# Chemistry of a nanobody interface on a Rieske domain

A binder for this site must satisfy several kinds of chemistry at once. The surface offers an exposed tryptophan and a few other apolar side chains, which favor greasy partners. Beside them lie an arginine and a histidine in a loop, which call for charge and hydrogen bonding. There is also a strand whose backbone can pair with a binder's own backbone. A residue that suits one of these features may be wrong for its neighbor a few ångströms away.

The target was a Rieske domain-containing protein from Alicyclobacillaceae, possibly one domain of a longer chain. Rieske domains typically hold an iron-sulfur cluster through two cysteines and two histidines. The binder was a nanobody, a single antibody domain that reaches its target mainly through three loops, CDR1 to CDR3. Every structure and every binding outcome described here was computed; none was measured.

Target sequence: MSLVKVASLPALQEQSMQRVRVNDTDVLLLWVNGTVYAVSDTCTHARVSLADGWLEGDILCCPRHGGKFDLKTGKAVAFPAIRSLPKYLVHVDGEDVYVDVE

Starting binder sequence: QVQLQESGGGLVQAGGSLRLSCAASRSSDRIVLMNWYRQPPGMQRELVATIDRDGSPFYADSVKGRFTISRDRARNTVYLQMNSLKPEDTGVYYCNAIAVPRGSFYGLSYWGQGTQVTVSS

Co-folded model of the target and the binder:
């Protein structure tokens, strides 16, 4: 378990999405409905950044053809997305957000 | 807010062609995706074609090679060219846009009123 401090919680709450790099992994942080999520920033359908996409409730949408991923499970929920999006462990301590990408 | 107006539906014989248009109102919202859906009689609405912000198209397997989605950025209009029509293509065709308001990351879905396409044998 290798938690890395990656963000300020208040800043993430204000921005809704924040792209961070943890070691060699591009991670997208999201503040959605009172929960912090950490997922791979790279869409599994196309090699594009999901930071350029949009949200529909708890669903993260890829900017290429609108592939969709459920943030709660990481599961692809709308074609052309098929493969699950990697999710990472999140720990919040006070105002600090930590992520484990391993 | 985005308002969508479809046109171009009608009655056509099998093997024929139709071109649907979807004019989108101008808006400060960023349109990130434009879709055509159809609802066949007695069935659920289904995706037909998608065009993303870069102009890259995506098609349902049932229409690949027969339908072409395109757009005219100057007229803020998306088209669906439907060739080699089959009776199975009969249904109400809906234009759909996903738009993200300025200062937001949340997409909102907007729908046109639909246009009837009837393909007779």
């Amino acid at each position: 378990m290798s938690l890395v401090k990656v963000a300020s919680l208040p800043a993430l709450q204000e921005q809704s999405m924040q792209r961070v790099r943890v070691n060699d992994t591009d991670v997208l942080l999201l503040w959605v409905n009172g929960t912090v999520y950490a997922v791979s920033d790279t869409c599994t359908h196309a090699r594009v950044s999901l930071a350029d996409g949009w949200l529909e409730g708890d669903i993260l949408c890829c900017p290429r053809h609108g592939g969709k991923f459920d943030l709660k499970t990481g599961k692809a929920v709308a074609f052309p997305a098929i493969r699950s999006l990697p999710k990472y462990l999140v720990h919040v301590d006070g105002e600090d957000v930590y992520v484990d990408v391993e | 807010q985005v308002q969508l107006q479809e046109s171009g539906g009608g009655l056509v014989q099998a093997g024929g062609s139709l071109r649907l248009s979807c004019a989108a109102s101008r808006s400060s919202d960023r349109i990130v995706l434009m879709n055509w859906y159809r609802q066949p009689p007695g069935m659920q609405r289904e995706l037909v074609a998608t065009i993303d912000r870069d102009g890259s198209p995506f098609y349902a397997d049932s229409v690949k090679g027969r339908f072409t989605i395109s757009r005219d950025r100057a007229r803020n209009t998306v088209y669906l060219q439907m060739n080699s029509l089959k009776p199975e293509d009969t249904g109400v065709y809906y234009c759909n846009a996903i738009a993200v308001p300025r200062g937001s990351f949340y997409g909102l879905s907007y729908w046109g009123q639909g246009t009837q396409v009837t393909v007779s044998s």

Residues are numbered sequentially along each chain, not by an antibody scheme. In the starting model, V32 and L33 of the binder's CDR1 and I98 and V100 of its CDR3 rested on the target's W54, and L33 also reached H65. In CDR2, D52 and D54 formed salt bridges with the target's R64, while T50, S56, P57 and F58 gathered around H65, F58 extending to F79 and P80. Further along CDR3, F105 covered Q15, S16 and M17, Y106 lay against L55, and the backbones of F105 and G107 hydrogen-bonded to that of L55. This design was the first incumbent, the running best against which each variant was compared.

## CDR3 along L55 and CDR2 at R64

The first variant combined four changes: F to Y at position 58, I to R at position 98, F to Y at position 105 and G to V at position 107. Predicted affinity after this set stood below that of the incumbent, which was kept. Y58 still met H65 and P80 but no longer F79, and Y105 lost Q15 while keeping S16, M17 and the backbone bond to L55. V107 kept its own backbone bond and added contacts with W54 and E56. R98 gave up the W54 contact of I98 for a salt bridge with E56, but it also sat near the target's K68. Repulsion between those two positive charges may have offset some of the gain, though the four effects cannot be separated.

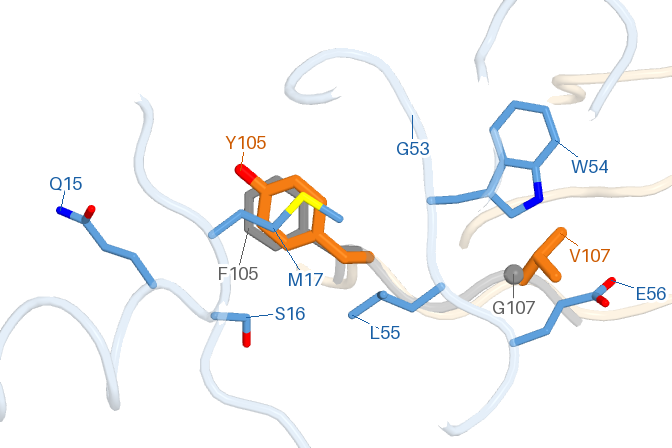
Close-up of F to Y at position 105 and G to V at position 107, with the old side chains in gray, the new ones in orange and the target's Q15, S16, M17, W54, L55 and E56 in blue. Throughout, dashed lines are the polar contacts of just the one model drawn; the text follows the consensus of the predictions, so the two can differ.

The next variant carried one CDR3 change, Y to S at position 106. By prediction, the change seemed to hurt, and the incumbent stayed in place. Y106 had lain against the target's L55, whereas S106 made only marginal contact with it. Nearby, F105 gained L55 but lost Q15, and S56 no longer packed against H65. The likeliest reason is size: serine is too small to replace the tyrosine ring over L55.

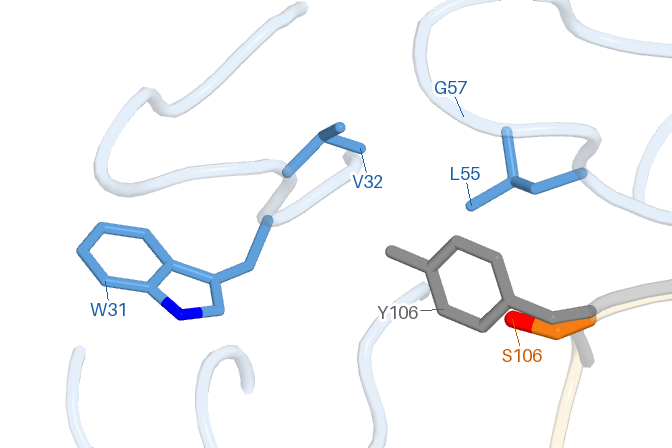
Close-up of Y to S at position 106, with the target's W31, V32, L55 and G57.

In CDR2, D was changed to Q at position 52. The change appeared strongly detrimental to predicted binding and was not carried forward. D52 had formed a salt bridge with the target's R64, packed against R64 and H65, and hydrogen-bonded through its side chain to the backbone of H65. The model of the variant did not settle on a reliable placement, so no new contacts can be read from it. Glutamine is polar but uncharged, and the lost attraction to R64 may explain much of the fall.

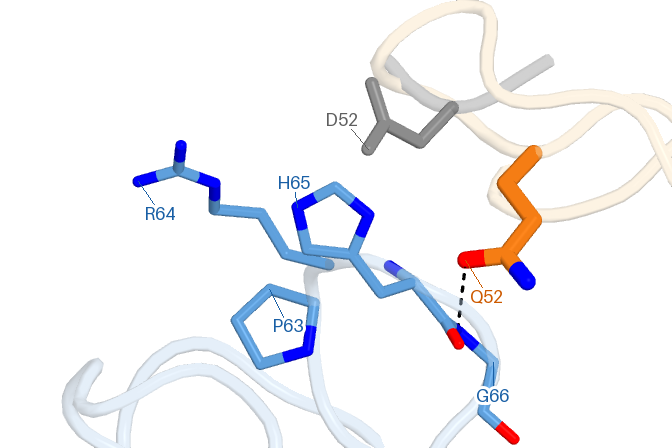
Close-up of D to Q at position 52, with the target's P63, R64, H65 and G66.

Back in CDR3, G was changed to W at position 107. The prediction was that this made the binder bind the target far worse, so the incumbent was unchanged. G107 had contributed a hydrogen bond between its backbone and that of L55. With tryptophan there, the modelled complex had no dependable arrangement. A side chain that large may not fit where glycine had none.

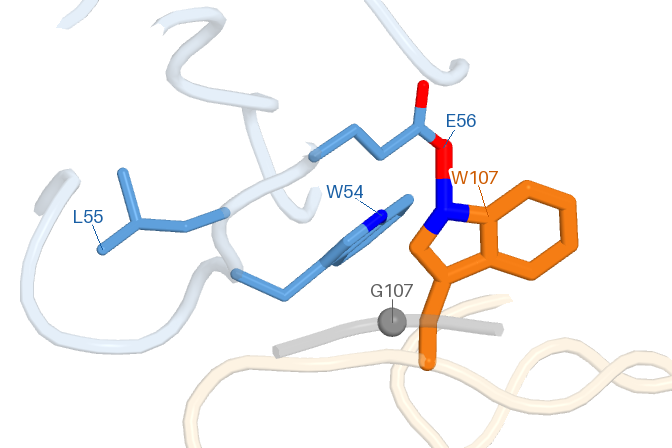
Close-up of G to W at position 107, with the target's W54, L55 and E56.

## W54 and the S16–M17 surface

In CDR1, L was changed to P at position 33. Set against the incumbent, the variant was predicted to underperform it, and it was dropped. L33 had touched both W54 and H65; P33 kept only W54. T50 also lost its contact with H65, and S56 lost both its backbone and its side-chain hydrogen bonds there. There were gains: the side chain of the binder's R30 bonded to the backbones of the target's D52 and G53, and F105 reached L55. They did not make up the difference, perhaps because the smaller, rigid proline could not support the contacts around H65.

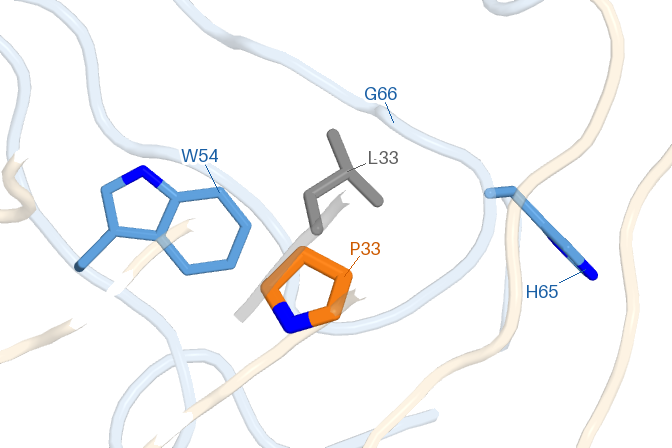
Close-up of L to P at position 33, with the target's W54, H65 and G66.

At position 105 in CDR3, F was changed to V. Predicted affinity after the change stood above that of the incumbent, and the variant became the new incumbent. V105 gave up Q15 but kept S16 and M17, added L55, and retained the backbone bond to L55. R30 gained side-chain bonds to the backbones of the target's D52 and G53, while S56 lost its packing against H65. A compact aliphatic side chain may simply suit the apolar surface of M17 and L55 better than a large ring.

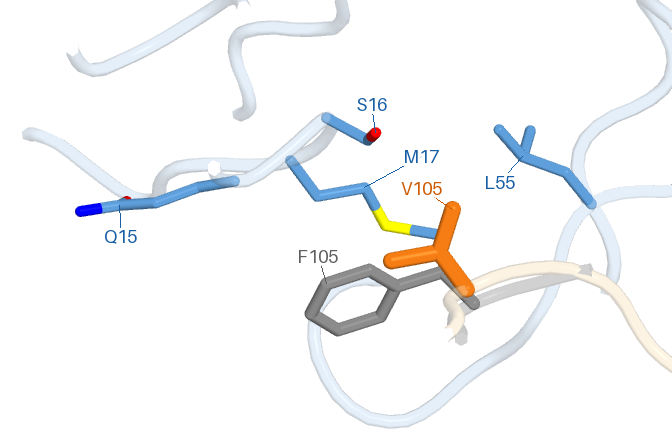
Close-up of F to V at position 105, with the target's Q15, S16, M17 and L55.

The following variant, built on V105, made four changes: V to I at position 32, L to F at position 33, F to D at position 58 and I to F at position 98. Together they seemed to hurt badly, by prediction, and the incumbent was retained. Positions 32, 33 and 98 had all met W54, with L33 also at H65, and F58 had covered H65, F79 and P80. The model gave no trustworthy pose for the new side chains. A charged aspartate facing apolar F79 and P80 is a plausible liability, but the blame cannot be assigned to any one change.

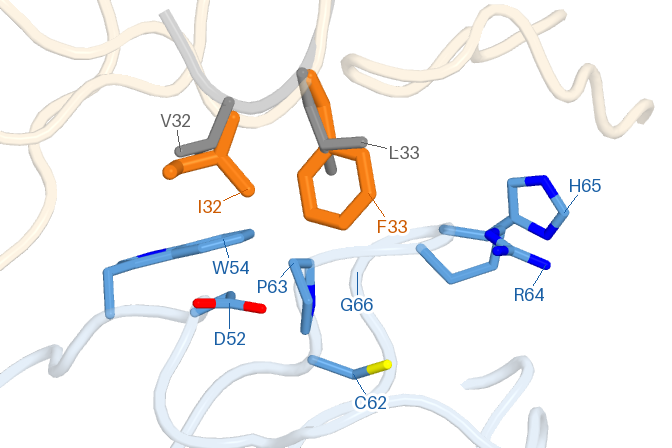
Close-up of V to I at position 32 and L to F at position 33, the variant laid onto the earlier design's pose, with the target's W54, P63, R64 and H65.

Position 106 was then changed from Y to N. The change appeared detrimental to predicted binding, and the incumbent held. In the V105 design, Y106 had covered both L55 and G57; N106 retained only a slight touch on L55. Like serine before it, asparagine is small and polar, and probably offers too little surface to replace the ring.

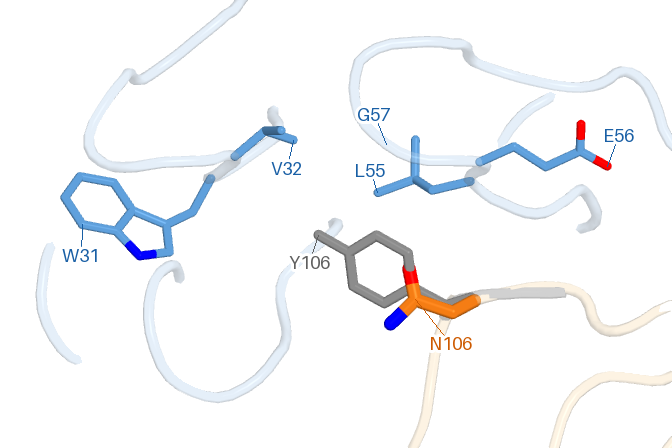
Close-up of Y to N at position 106, with the target's L55, E56 and G57 among the residues drawn.

## The loop around H65

In CDR2, P was changed to V at position 57. The prediction was that the binder bound the target no differently, and the incumbent was kept. P57 had met H65 through a backbone hydrogen bond, and V57 preserved it. Around it, D52 gained a side-chain bond to the backbone of H65 and S56 packed against H65 again, while R30 lost its bonds to the target's D52 and G53. Because the contact at position 57 came from the backbone, the identity of the side chain may matter little there.

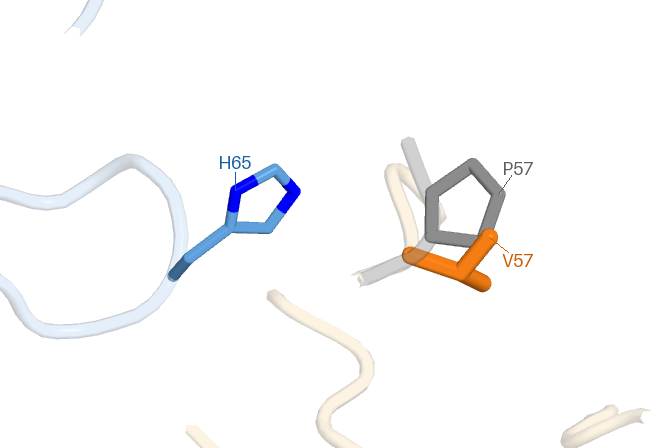
Close-up of P to V at position 57, with the target's H65.

Another variant combined L to K at position 33, F to G at position 58, V to Y at position 105 and Y to W at position 106. It was predicted to underperform the incumbent by a wide margin and was set aside. The four original residues had covered W54 and H65, then H65, F79 and P80, then S16, M17 and L55, and finally L55 and G57. No reliable pose emerged for their replacements. Lysine would have brought a charge to the greasy contact with W54, one possible cause among four that cannot be told apart.

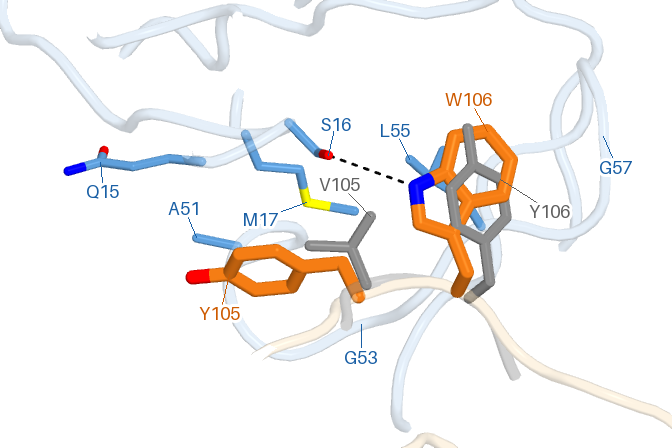
Close-up of V to Y at position 105 and Y to W at position 106, with the target's Q15, S16, M17, L55 and G57 among the residues drawn.

Position 107 was revisited with a change from G to P. Predicted affinity after it stood far below that of the incumbent, which remained. The glycine's backbone bond to L55 could not be traced in the variant, whose model was too uncertain to interpret. Proline's ring restricts the backbone, and this may have prevented the pairing with the strand.

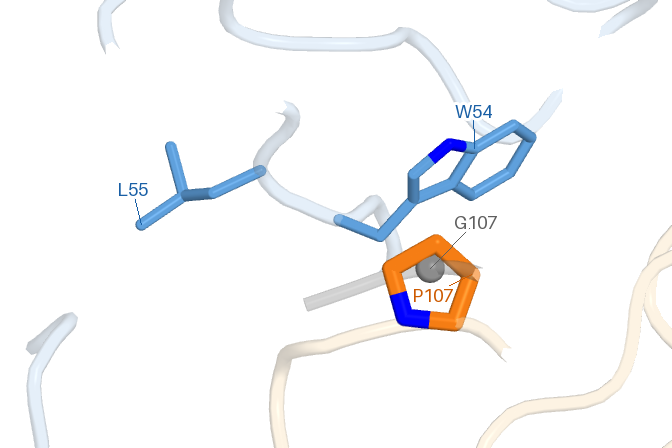
Close-up of G to P at position 107, with the target's W54 and L55.

In CDR2, T was changed to Y at position 50. The change seemed to hurt badly, by prediction, and was not kept. Its contacts alone would not have suggested this: Y50 still lay against H65 and gained side-chain hydrogen bonds to the backbones of H65 and G66. However, S56 lost its backbone bond to H65, and R30 lost its bonds to the target's D52 and G53. The bulk of tyrosine may have disturbed its neighbors, though the listed losses do not fully account for so large a fall.

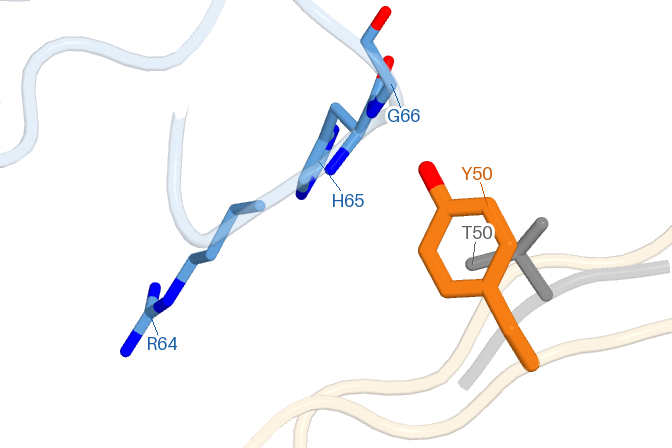
Close-up of T to Y at position 50, with the target's R64, H65 and G66.

At position 58, also in CDR2, F was changed to L. The change appeared beneficial to predicted binding, and this variant became the incumbent. L58 kept H65 and P80 but lost F79, so the contacts do not show where the gain came from. A smaller, flexible aliphatic chain may have fitted this apolar patch with less strain.

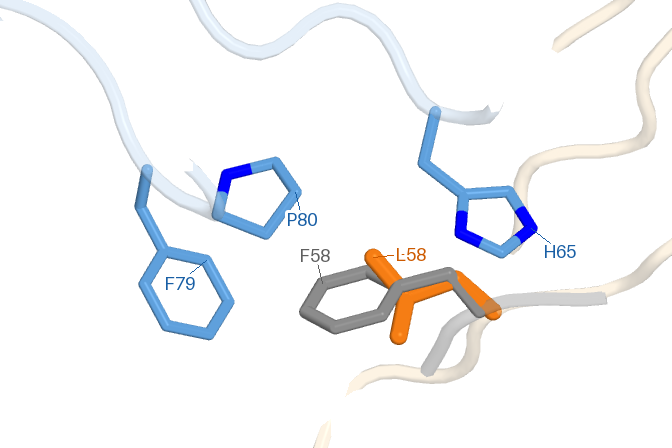
Close-up of F to L at position 58, with the target's H65, F79 and P80.

## From W54 to E56

The next variant joined S to N at position 28, V to M at position 32, I to V at position 98 and S to H at position 109. The prediction was that the set made the binder bind the target better, and it became the incumbent. N28, like S28, had no lasting contact with the target. M32 stayed on W54 but lost P63, and V98 kept the W54 contact of I98. H109 formed a hydrogen bond with E56 where S109 had touched nothing steadily. D52 and S56 packed against H65 and L58 regained F79, while R30 lost its two backbone bonds. The new polar partner for E56 may have helped, but no single change can claim the gain.

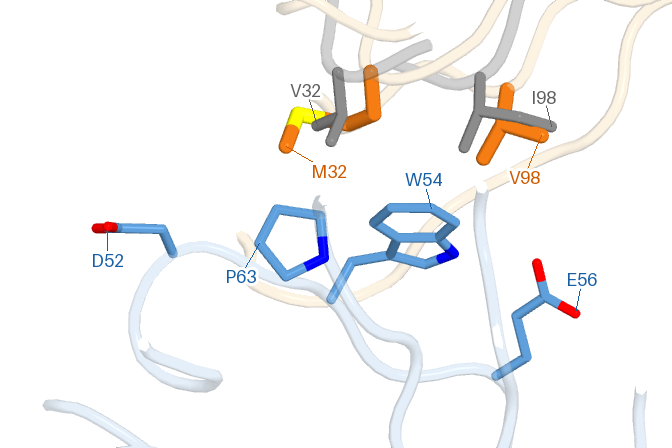
Close-up of V to M at position 32 and I to V at position 98, with the target's W54, E56 and P63 among the residues drawn.

A further set of four followed: S to R at position 56, L to T at position 58, V to L at position 98 and G to W at position 107. Against the incumbent it was predicted to fall far short, and it was rejected. S56 had held H65 by backbone and side-chain bonds, L58 had covered H65, F79 and P80, V98 had rested on W54, and G107 had paired with L55. None of the replacements could be placed with confidence. Tryptophan at position 107 had already been predicted to be very damaging alone, and its bulk may have been so again; the other three remain unresolved.

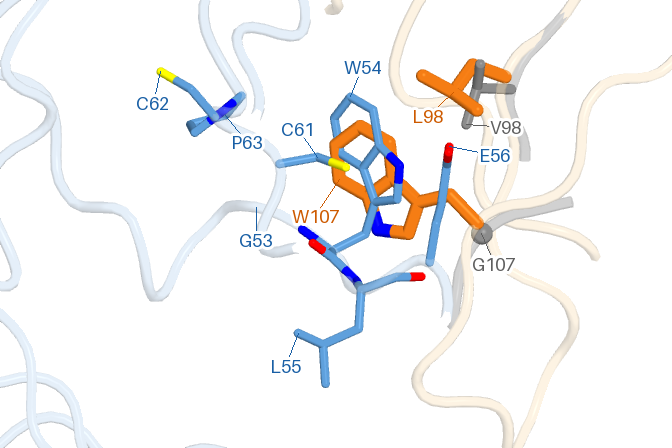
Close-up of V to L at position 98 and G to W at position 107, the variant laid onto the earlier design's pose, with the target's W54, L55 and E56 among the residues drawn.

## R64 and the edge of W54

At position 52, D was changed to V. Predicted affinity after the change stood far below that of the incumbent, so the aspartate was kept. The salt bridge with R64 disappeared, and V52 only grazed P63 and H65. T50 lost its packing against H65, and S56 lost both hydrogen bonds to it. As with glutamine, the absence of a negative charge opposite R64 is the simplest explanation.

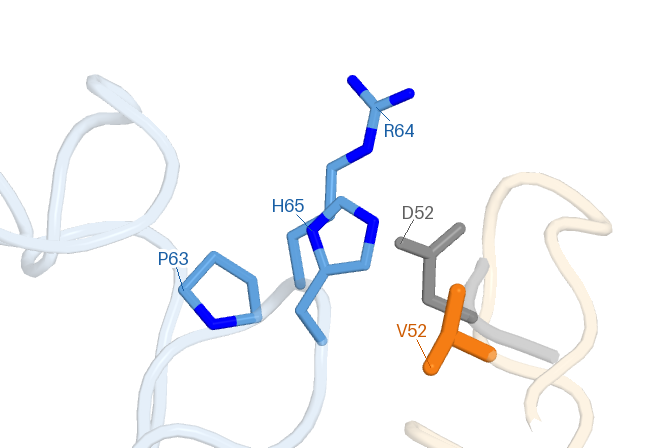
Close-up of D to V at position 52, with the target's P63, R64 and H65.

The neighboring acid was tested by changing D to Y at position 54. By prediction, the change seemed to do nothing appreciable, and the incumbent was left as it was. Y54 lost the salt bridge with R64 but lay against P63 and R64 instead, while the side chain of D52 gained a bond to the backbone of H65. The tyrosine's added packing may have offset the lost charge pair.

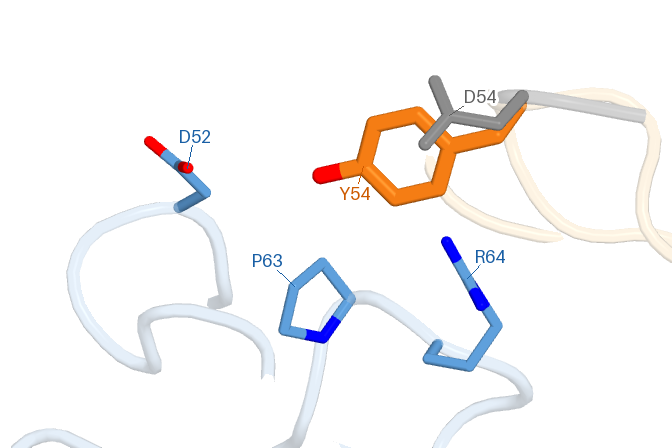
Close-up of D to Y at position 54, with the target's D52, P63 and R64.

In CDR3, V was changed to Y at position 98. The change appeared strongly detrimental to predicted binding, and the incumbent stood. Y98 touched W54 and E56 and hydrogen-bonded to both E56 and K68, whereas V98 had met only W54. In exchange, H109 lost its bond to E56. That single loss does not explain so large a fall; the ring may be too bulky here, but the contacts do not prove it.

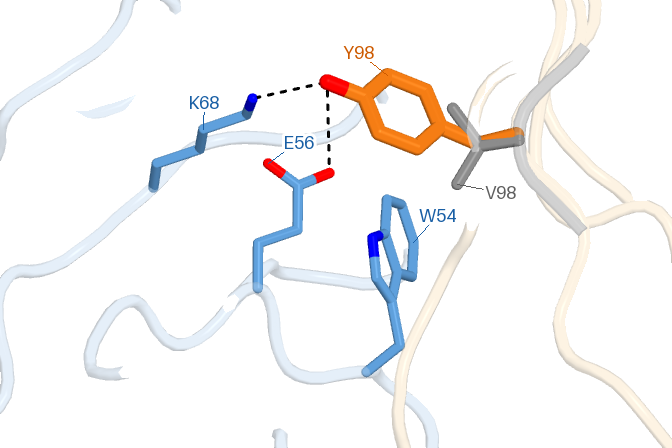
Close-up of V to Y at position 98, with the target's W54, E56 and K68.

The overall best was therefore the design that introduced N28, M32, V98 and H109 on top of V105 and L58. It was predicted to bind far better than the starting binder, with a confidently modelled interface.

Final binder sequence: QVQLQESGGGLVQAGGSLRLSCAASRSNDRIMLMNWYRQPPGMQRELVATIDRDGSPLYADSVKGRFTISRDRARNTVYLQMNSLKPEDTGVYYCNAVAVPRGSVYGLHYWGQGTQVTVSS

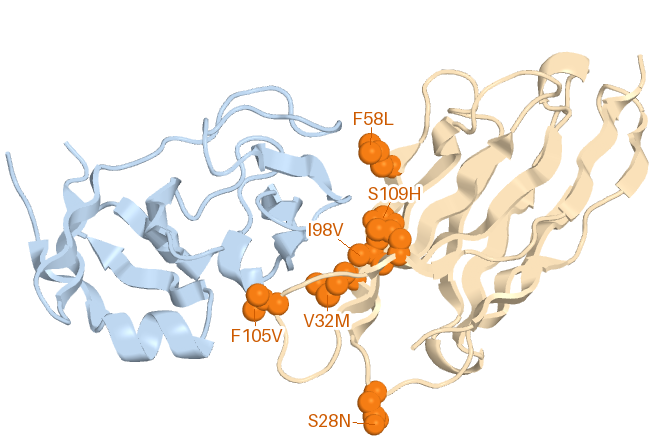
The whole final complex, with the target in pale blue, the binder in pale orange and the side chains that differ from the start shown as orange spheres.

## What this target wants from a binder

The predictions favor an aspartate at position 52 above all, facing R64 beside H65: both uncharged replacements were predicted to be very costly. Position 54 was more forgiving, since aspartate and tyrosine came out level. Around H65, they favor threonine over tyrosine at position 50 and leucine over phenylalanine at position 58. Serine at position 56 supplied hydrogen bonds to H65, but its only replacement, arginine, was tested within a failed set. Position 57 worked through its backbone and accepted proline or valine.

Against W54, the predictions favor modest aliphatic side chains. Leucine at position 33 was preferred to proline, and valine at position 98 was strongly preferred to tyrosine. Methionine at position 32 and histidine at position 109, the latter bonded to E56, belonged to a successful set, so their separate worth is unknown, as is that of N28.

Along the strand, they favor valine over phenylalanine at position 105, a broad tyrosine rather than a small polar residue at position 106, and glycine at position 107, where tryptophan and proline were each predicted to be very harmful. Valine at position 107 kept the backbone bond, but only within a set that fell short.

What to avoid, then, is losing the charge at position 52, crowding positions 50, 98 and 107, and shrinking the side chain at position 106. Nor should contacts simply be counted: tyrosine at positions 50 and 98 gained hydrogen bonds of its own, yet both variants were predicted to bind far worse.